# A nanobody against a Marinicauda response regulator

Our target is a response regulator from Marinicauda.

Target sequence: MPRSRPTVLVVEDDAIIALDMKSMLEQCGCVVMGPASSIERALTLLESETPDAGVLDINLREERIWPVARALHERGTPFVLASGYSRVEVDPAFQSAPLLSKPVLISDIRRGLARIGILKDGG

Starting nanobody: QVQLVESGGGLVQAGGSLRLSCAASGSISIIKAMGWYRQAPGKQRDFLAVILSDGRTGYADSVKGRFTISRDNAKNTAYLQMNSLKVEDTAVYYCAASSRSTLDFDYWGQGTQVTVSS

Structure prediction before any mutation:
């Protein structure tokens, strides 16, 4: 049974990956904010509401996720990062965030959210 | 500058099937994603399914296994095959399209009514 339903911002520009992430998060008992397909869209959502956590794709076509990561960090909102690249540079300010390798499985989501305190460890 | 026209809606008994069509015209070469949404009276618009120009598909959990999206690229037409229909599927169904492979859709059709009777 899900406890209080944490709200999780998803930033992912691929429609199918975004839907897969949304489905996995909902199966974990979360409410999904977004998914947002760009930094601009994600920051606009953050103007209205602060989520309990983020799941952030590092590379968004022409851009890197760091403005969104910074916005969450400044609010004290924890997040996990996702990347499809074997060698990815994580901004030094955010190297403590869990990094998930794409394709992301529901077990990766559970572990990542547990690491940041959103879900109980054991999923 | 993309126009979307839905068709195939109507009245069907619970347990039945319908196939919706969405024909795209205009600047169709820019379309990277086509999708379906629905809106019941008094409810928010709900995502149902998406198909990308590379053939990948995605579904809302609420319709997985019952609905199938497909696309005929030569006709620039997306289809939503809806099986095992329930009264709760009663809604206006909207086609959407995007110039990117994202869920941020740029173009919308006028909608087609689907009514599922018990």
């Amino acid at each position: 049974m899900p406890r209080s339903r944490p709200t999780v911002l998803v930033v992912e520009d691929d429609a199918i990956i975004a839907l897969d992430m949304k489905s996995m998060l909902e199966q974990c008992g979360c409410v999904v904010m977004g998914p947002a397909s760009s930094i601009e869209r994600a920051l606009t959502l953050l103007e209205s509401e602060t989520p309990d956590a983020g799941v952030l794709d590092i590379n968004l076509r022409e851009e890197r996720i760091w403005p969104v990561a910074r916005a969450l960090h400044e609010r004290g909102t924890p997040f996990v990062l996702a990347s499809g690249y074997s060698r990815v540079e994580v901004d030094p300010a955010f190297q403590s965030a869990p990094l998930l390798s794409k394709p992301v499985l529901i077990s990766d989501i559970r572990r990542g959210l547990a690491r940041i305190g959103i879900l109980k460890d054991g999923g | 500058q993309v126009q979307l026209v839905e068709s195939g809606g109507g009245l069907v008994q619970a347990g039945g099937s319908l196939r919706l069509s969405c024909a795209a015209s205009g600047s169709i070469s820019i379309i990277k994603a086509m999708g379906w949404y629905r809106q019941a009276p008094g409810k928010q618009r709900d995502f149902l399914a998406v198909i990308l120009s590379d053939g990948r598909t995605g579904y809302a959990d609420s319709v997985k296994g019952r609905f199938t999206i497909s696309r005929d690229n030569a006709k620039n037409t997306a289809y939503l095959q809806m099986n095992s229909l329930k009264v709760e599927d009663t809604a206006v169904y909207y086609c959407a399209a995007s110039s990117r492979s994202t869920l941020d859709f740029d173009y919308w059709g006028q909608g087609t009514q689907v009514t599922v009777s018990s």

Every structure and outcome here is a computed prediction, untested by experiment.

## CDR2 and CDR3 along the target's Ala15 to Leu19

We begin with the binder mutant p.Gly58Ala + p.Ser101Tyr + p.Leu103Arg, which is predicted to bind far less tightly than the starting design, our baseline. In that baseline, Ser101 makes a backbone hydrogen bond with target Ala15, and Leu103 rests against target Ala15, Ala18 and Leu19. The mutant cannot be placed reliably. A charged arginine plausibly suits this nonpolar patch poorly, but any of the changes could be responsible.

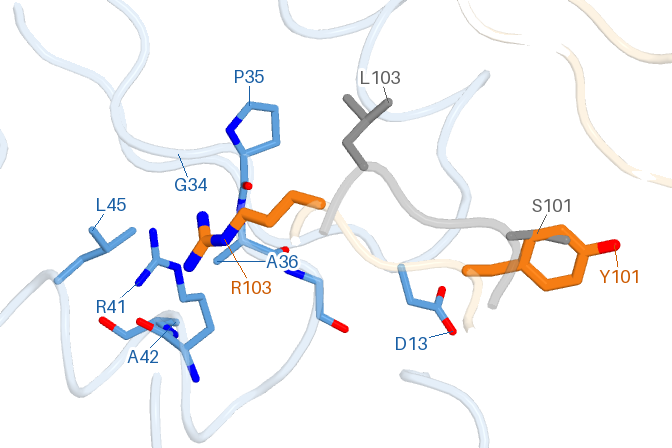
Here are p.Leu103Arg + p.Ser101Tyr laid onto the earlier pose, old side chains gray and new ones orange, with target residues including Asp13, Pro35 and Ser37 in blue. Here and below, any dashes link polar atoms that lie close in one sampled model; some don't hold up in repeat predictions, and the text doesn't count them.

It seems from the prediction that p.Gly58Ile binds far less strongly than the baseline. Gly58, in CDR2, only grazes target Ile16 and Leu19, and with isoleucine no convincing complex emerges. There may be little room for a branched side chain so near the helix.

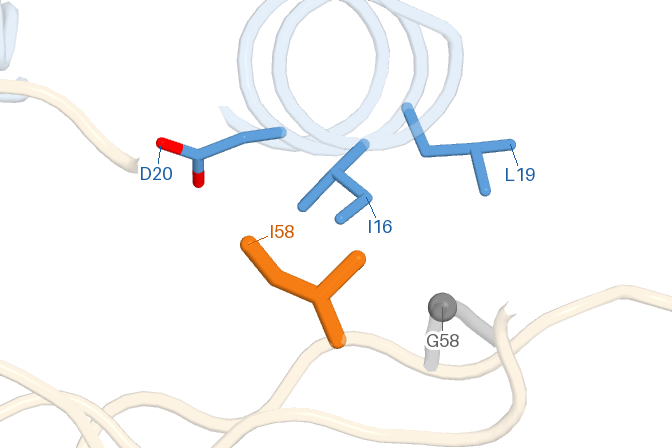
We see p.Gly58Ile with target Ile16, Leu19 and Asp20.

Given p.Thr102Ser, predicted binding rises. Threonine at this CDR3 position presses against target Asp13 and Ser37, whereas serine just brushes them and Ala15. Serine keeps the hydroxyl and sheds a methyl group, so the loop may sit more comfortably with less bulk. This becomes our baseline.

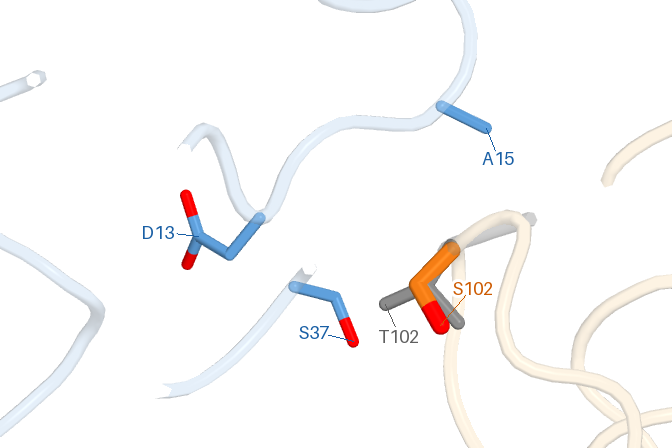
This is p.Thr102Ser among target Asp13, Ala15 and Ser37.

In modelled binding, p.Val50Ile + p.Arg100Glu + p.Ser102Tyr greatly underperforms the baseline. Its placement is uncertain, so we reason from the old contacts. Val50, in CDR2, skims target Ile16 and Leu19, while Arg100 hydrogen-bonds to target Ser37 but lies near the similarly charged Arg61. Glutamate might ease that repulsion, yet a tyrosine ring at 102 could overwhelm any benefit.

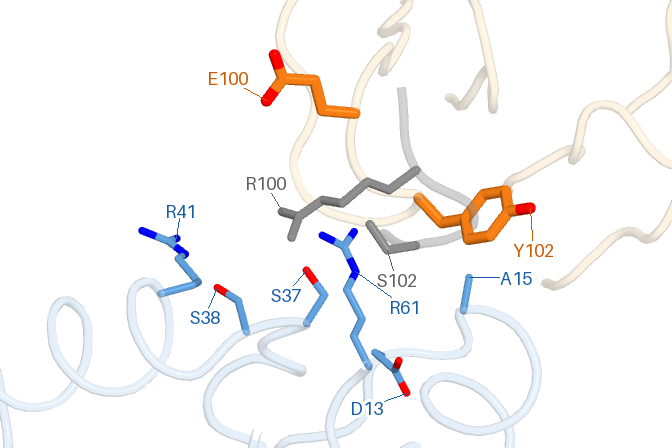
The changes p.Ser102Tyr + p.Arg100Glu appear with target Asp13, Ser37 and Arg61.

Relative to the baseline, p.Val50Ser + p.Leu52Val + p.Ser101Ala + p.Leu103Phe makes a much poorer predicted binder. Leu52 normally leans on target Ile16, and Leu103 on target Ala15 and Leu19. Shrinking the nonpolar CDR2 side chains while enlarging 103 may spoil the fit around the helix, though we have no dependable complex to inspect.

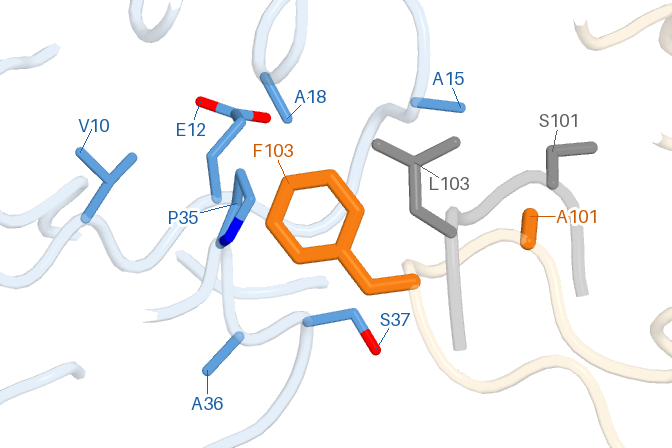
Overlaid on the earlier pose, p.Leu103Phe + p.Ser101Ala appear with target Ala15, Ala18 and Pro35.

## CDR3 by the target's Ser37, Arg41 and Arg61

Taken as a whole, p.Thr57Arg + p.Arg100Trp + p.Ser102Tyr + p.Asp104Gln is expected to bind far less tightly than the baseline. The baseline's Asp104 hydrogen-bonds to target Ser37 and forms a salt bridge with target Arg41, which neutral glutamine cannot replace. Tyrosine again adds bulk at 102. Either could help explain why this mutant finds no settled position.

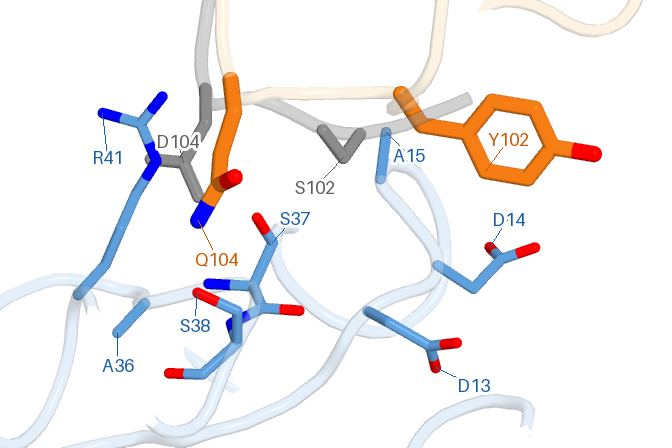
Here p.Asp104Gln + p.Ser102Tyr are laid onto the earlier pose, with target Asp13, Ser37 and Arg41.

It seems that p.Thr57Ser + p.Arg100His + p.Asp104Glu binds more strongly than the baseline, as modelled. Glu104 keeps the hydrogen bonds to target Ser37 and the salt bridge to Arg41, and its longer side chain also reaches target Ala36. His100 gives up arginine's bond to Ser37 but lies against target Arg61, where a mostly neutral ring presumably avoids repulsion. Position 57 still only grazes target Ile16. We carry all three changes forward, unable to credit any one.

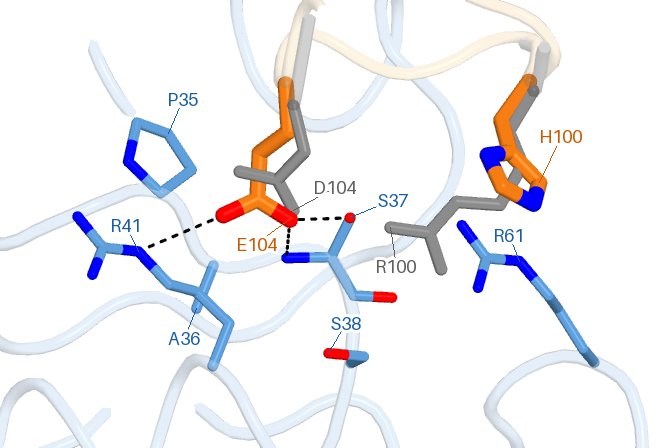
We see p.Asp104Glu + p.Arg100His with target Ala36, Ser37, Arg41 and Arg61.

The computed binding of p.Leu52Ile + p.Gly58Pro + p.Leu103Phe + p.Glu104Leu falls far short of the baseline. Leucine at 104 has neither the charge for target Arg41 nor a side chain that can hydrogen-bond to Ser37, and proline may distort CDR2. With no trustworthy placement, these remain inferences.

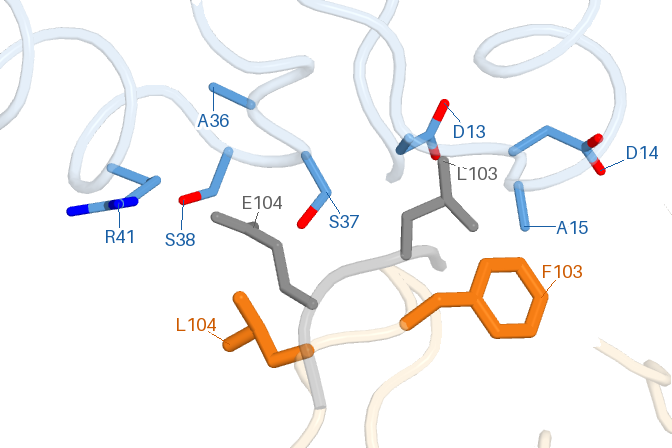
On the earlier pose, p.Glu104Leu + p.Leu103Phe are drawn with target Ala15, Ser37 and Arg41.

## The CDR3 tip between the target's Asp13 and Pro35

Relative to the baseline, p.Val50Ile + p.Ser101Gly + p.Leu103Tyr gives a far poorer binder in the prediction. This time we have a complex to examine. Ile50 makes only glancing contact, and Gly101 loses the backbone bond to target Ala15. Tyr103 leaves Ala15 and lies against target Ala18, Leu19 and Pro35, while Glu104 slips off target Ala36. A larger ring and a more flexible backbone may together shift the loop.

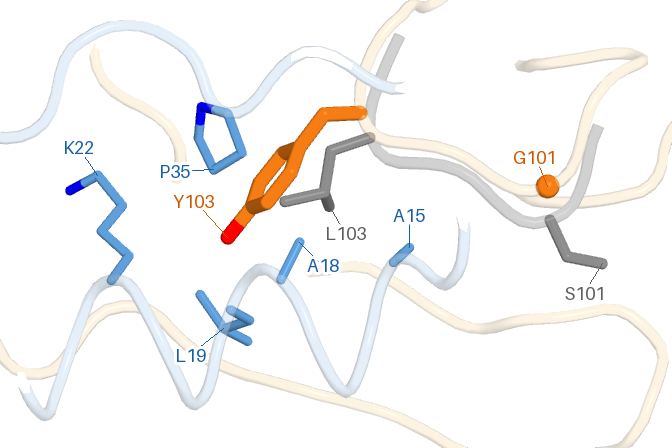
These are p.Leu103Tyr + p.Ser101Gly with target Ala15, Ala18, Leu19 and Pro35.

Taken together, p.Ala33Ser + p.Ser98Gly + p.Ser101Asn + p.Ser102Gly are predicted to tighten binding over the baseline. Gly102 gains a backbone-to-backbone hydrogen bond with target Asp13, and Asn101 keeps the one with target Ala15. Elsewhere, Val50 now meets Ala15 and Leu103 reaches target Pro35. Binder positions 33 and 98 make no lasting contact before or after. Removing the side chain at 102 may let the loop approach more closely, although this mutant does not isolate that change. All four join the baseline.

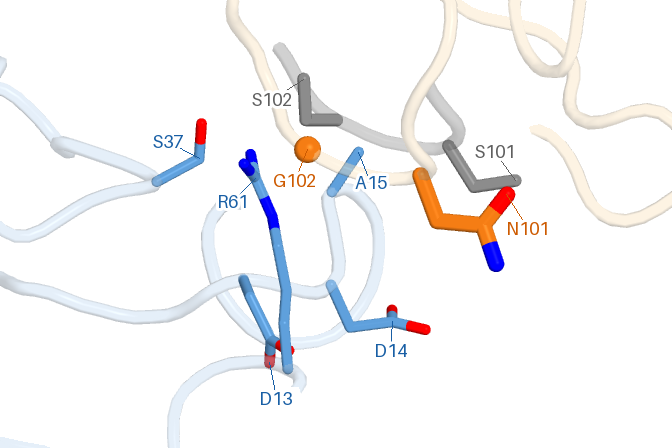
Here are p.Ser102Gly + p.Ser101Asn with target Asp13, Asp14 and Ala15.

Given p.Leu52Ile + p.Gly58Arg + p.Leu103Thr, predicted binding drops. Ile52 still covers target Ile16, and Arg58 adds a salt bridge to target Asp20 and a hydrogen bond to the backbone of Leu19. However, the smaller, more polar Thr103 loses target Pro35, binder Asp61 loses its bond to target Ser23, and Glu104 sits less snugly on target Ser37. The new contacts apparently do not repay those losses.

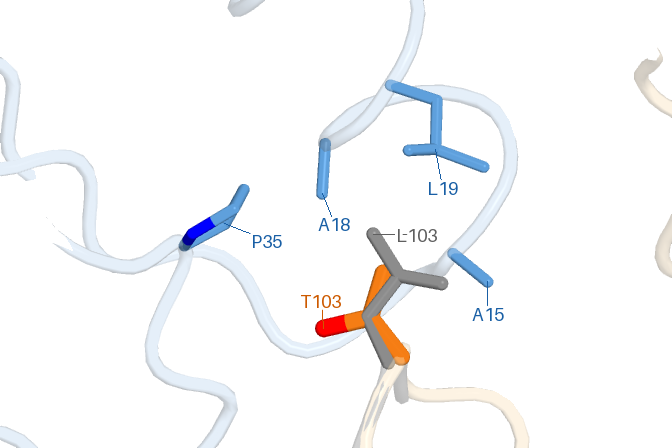
The change p.Leu103Thr appears with target Ala15, Leu19 and Pro35.

In computed binding, p.Leu103Trp underperforms the baseline by a wide margin. Yet tryptophan touches target Ala15, Leu19 and Pro35 just as leucine does, and His100 even gains a hydrogen bond to target Arg61. The contacts do not explain this result.

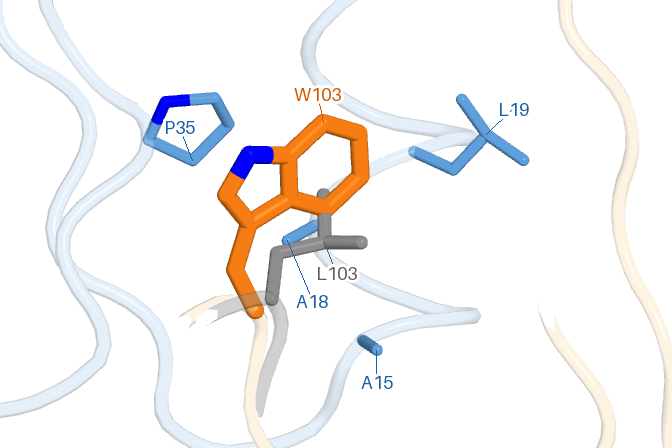
This is p.Leu103Trp with target Ala15, Ala18, Leu19 and Pro35.

Relative to the baseline, p.Arg56His + p.Tyr59Lys + p.Gly102Val is expected to make a much poorer binder. In CDR2, Arg56 forms a salt bridge with target Asp14 and rests on Ile16, while Tyr59 hardly reaches target Leu19. Histidine would probably forfeit the bridge, and valine could obstruct the backbone bond to target Asp13, but the mutant's placement is too uncertain to tell.

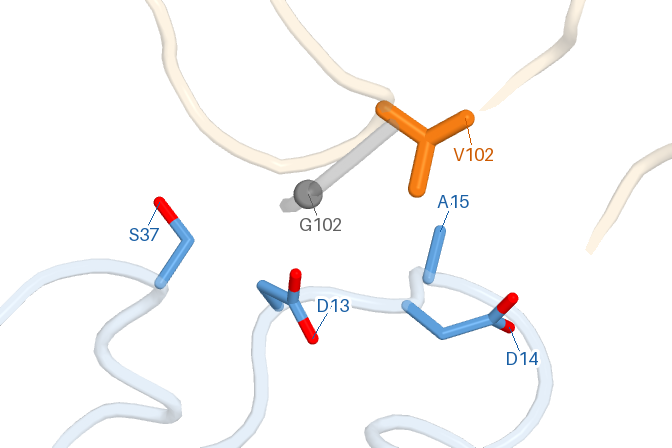
We see p.Gly102Val with target Asp13, Asp14, Ala15 and Ser37.

Taken alone, p.Gly102Ile is predicted to bind far less tightly than the baseline. Isoleucine lies against target Asp13 and Ser37, but the backbone bond to Asp13 disappears, and Leu52 replaces Val50 against target Ala15. This single change supports the idea that a close backbone approach matters more here than side-chain contact.

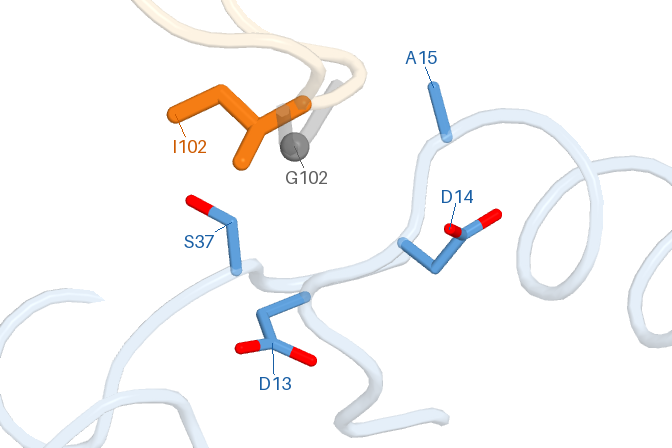
Here is p.Gly102Ile with target Asp13, Ala15 and Ser37.

## Around the target's Leu19

It seems from the modelling that p.Leu103Val binds less strongly than the baseline. Valine holds on to target Ala15 and Pro35 but loses Leu19. It is still nonpolar, so the likely problem is its shorter reach.

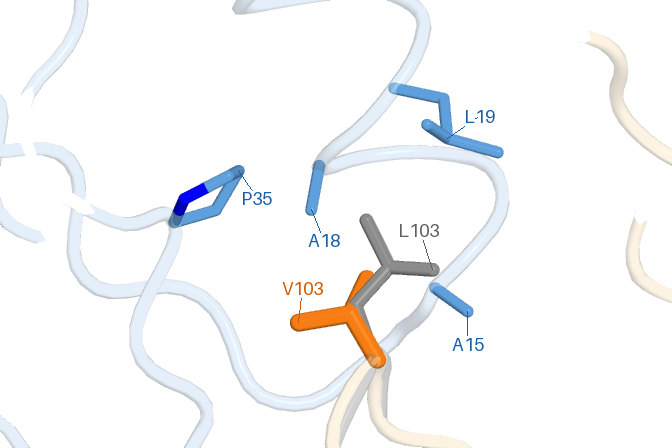
The change p.Leu103Val is drawn with target Ala15, Leu19 and Pro35.

Given p.Gly58Val, predicted binding drops sharply. Glycine's light touch on target Ile16 and Leu19 gives way to no reliable complex, as with isoleucine. Size alone is an unlikely explanation, since the mutant carrying Arg58 does dock. Branching right beside the backbone may be especially hard to accommodate.

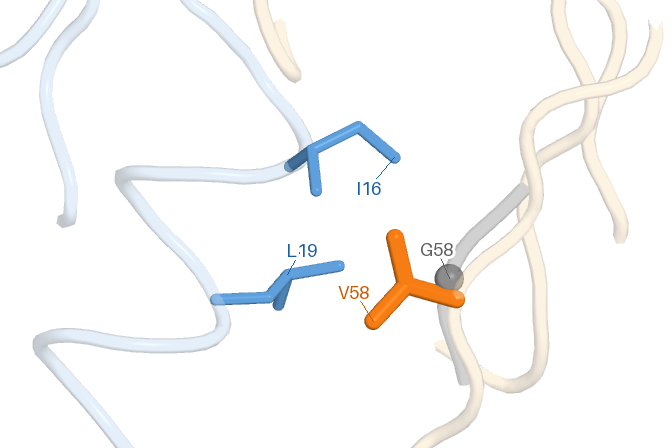
This is p.Gly58Val with target Ile16 and Leu19.

## The whole interface

Our best design carries p.Ala33Ser + p.Thr57Ser + p.Ser98Gly + p.Arg100His + p.Ser101Asn + p.Thr102Gly + p.Asp104Glu. It is predicted to bind far better than the start, with a confidently modelled interface.

Its sequence: QVQLVESGGGLVQAGGSLRLSCAASGSISIIKSMGWYRQAPGKQRDFLAVILSDGRSGYADSVKGRFTISRDNAKNTAYLQMNSLKVEDTAVYYCAAGSHNGLEFDYWGQGTQVTVSS

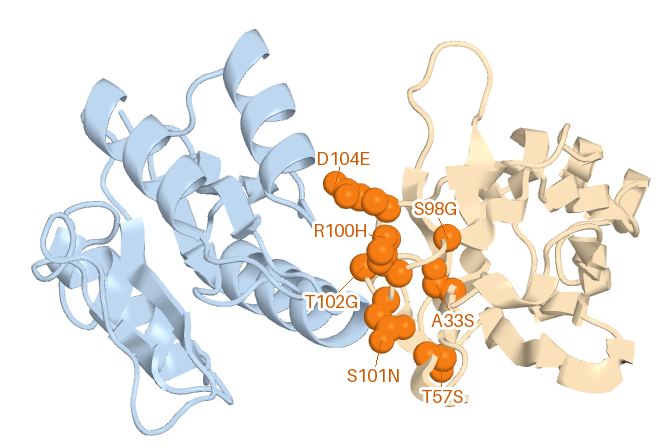
The whole final complex shows the target in pale blue and the binder in pale orange, with side chains that differ from the start as orange spheres.

So what does this target want? The predictions favor a CDR3 whose backbone bonds to target Ala15 from position 101 and to Asp13 from a glycine at 102. They favor leucine at 103, spanning target Ala15, Leu19 and Pro35, an acid at 104 for target Ser37 and Arg41, and, less certainly, histidine at 100 beside target Arg61.

Along the helix, they favor keeping the binder's nonpolar Phe47, Val50 and Leu52 against target Leu19, Ala15 and Ile16 respectively, with Arg56 paired to target Asp14 and Asp61 to target Ser23, though none of these is tested alone. They disfavor replacing Gly58, particularly with valine or isoleucine, adding bulk at 102, and putting either a shorter or an aromatic side chain at 103.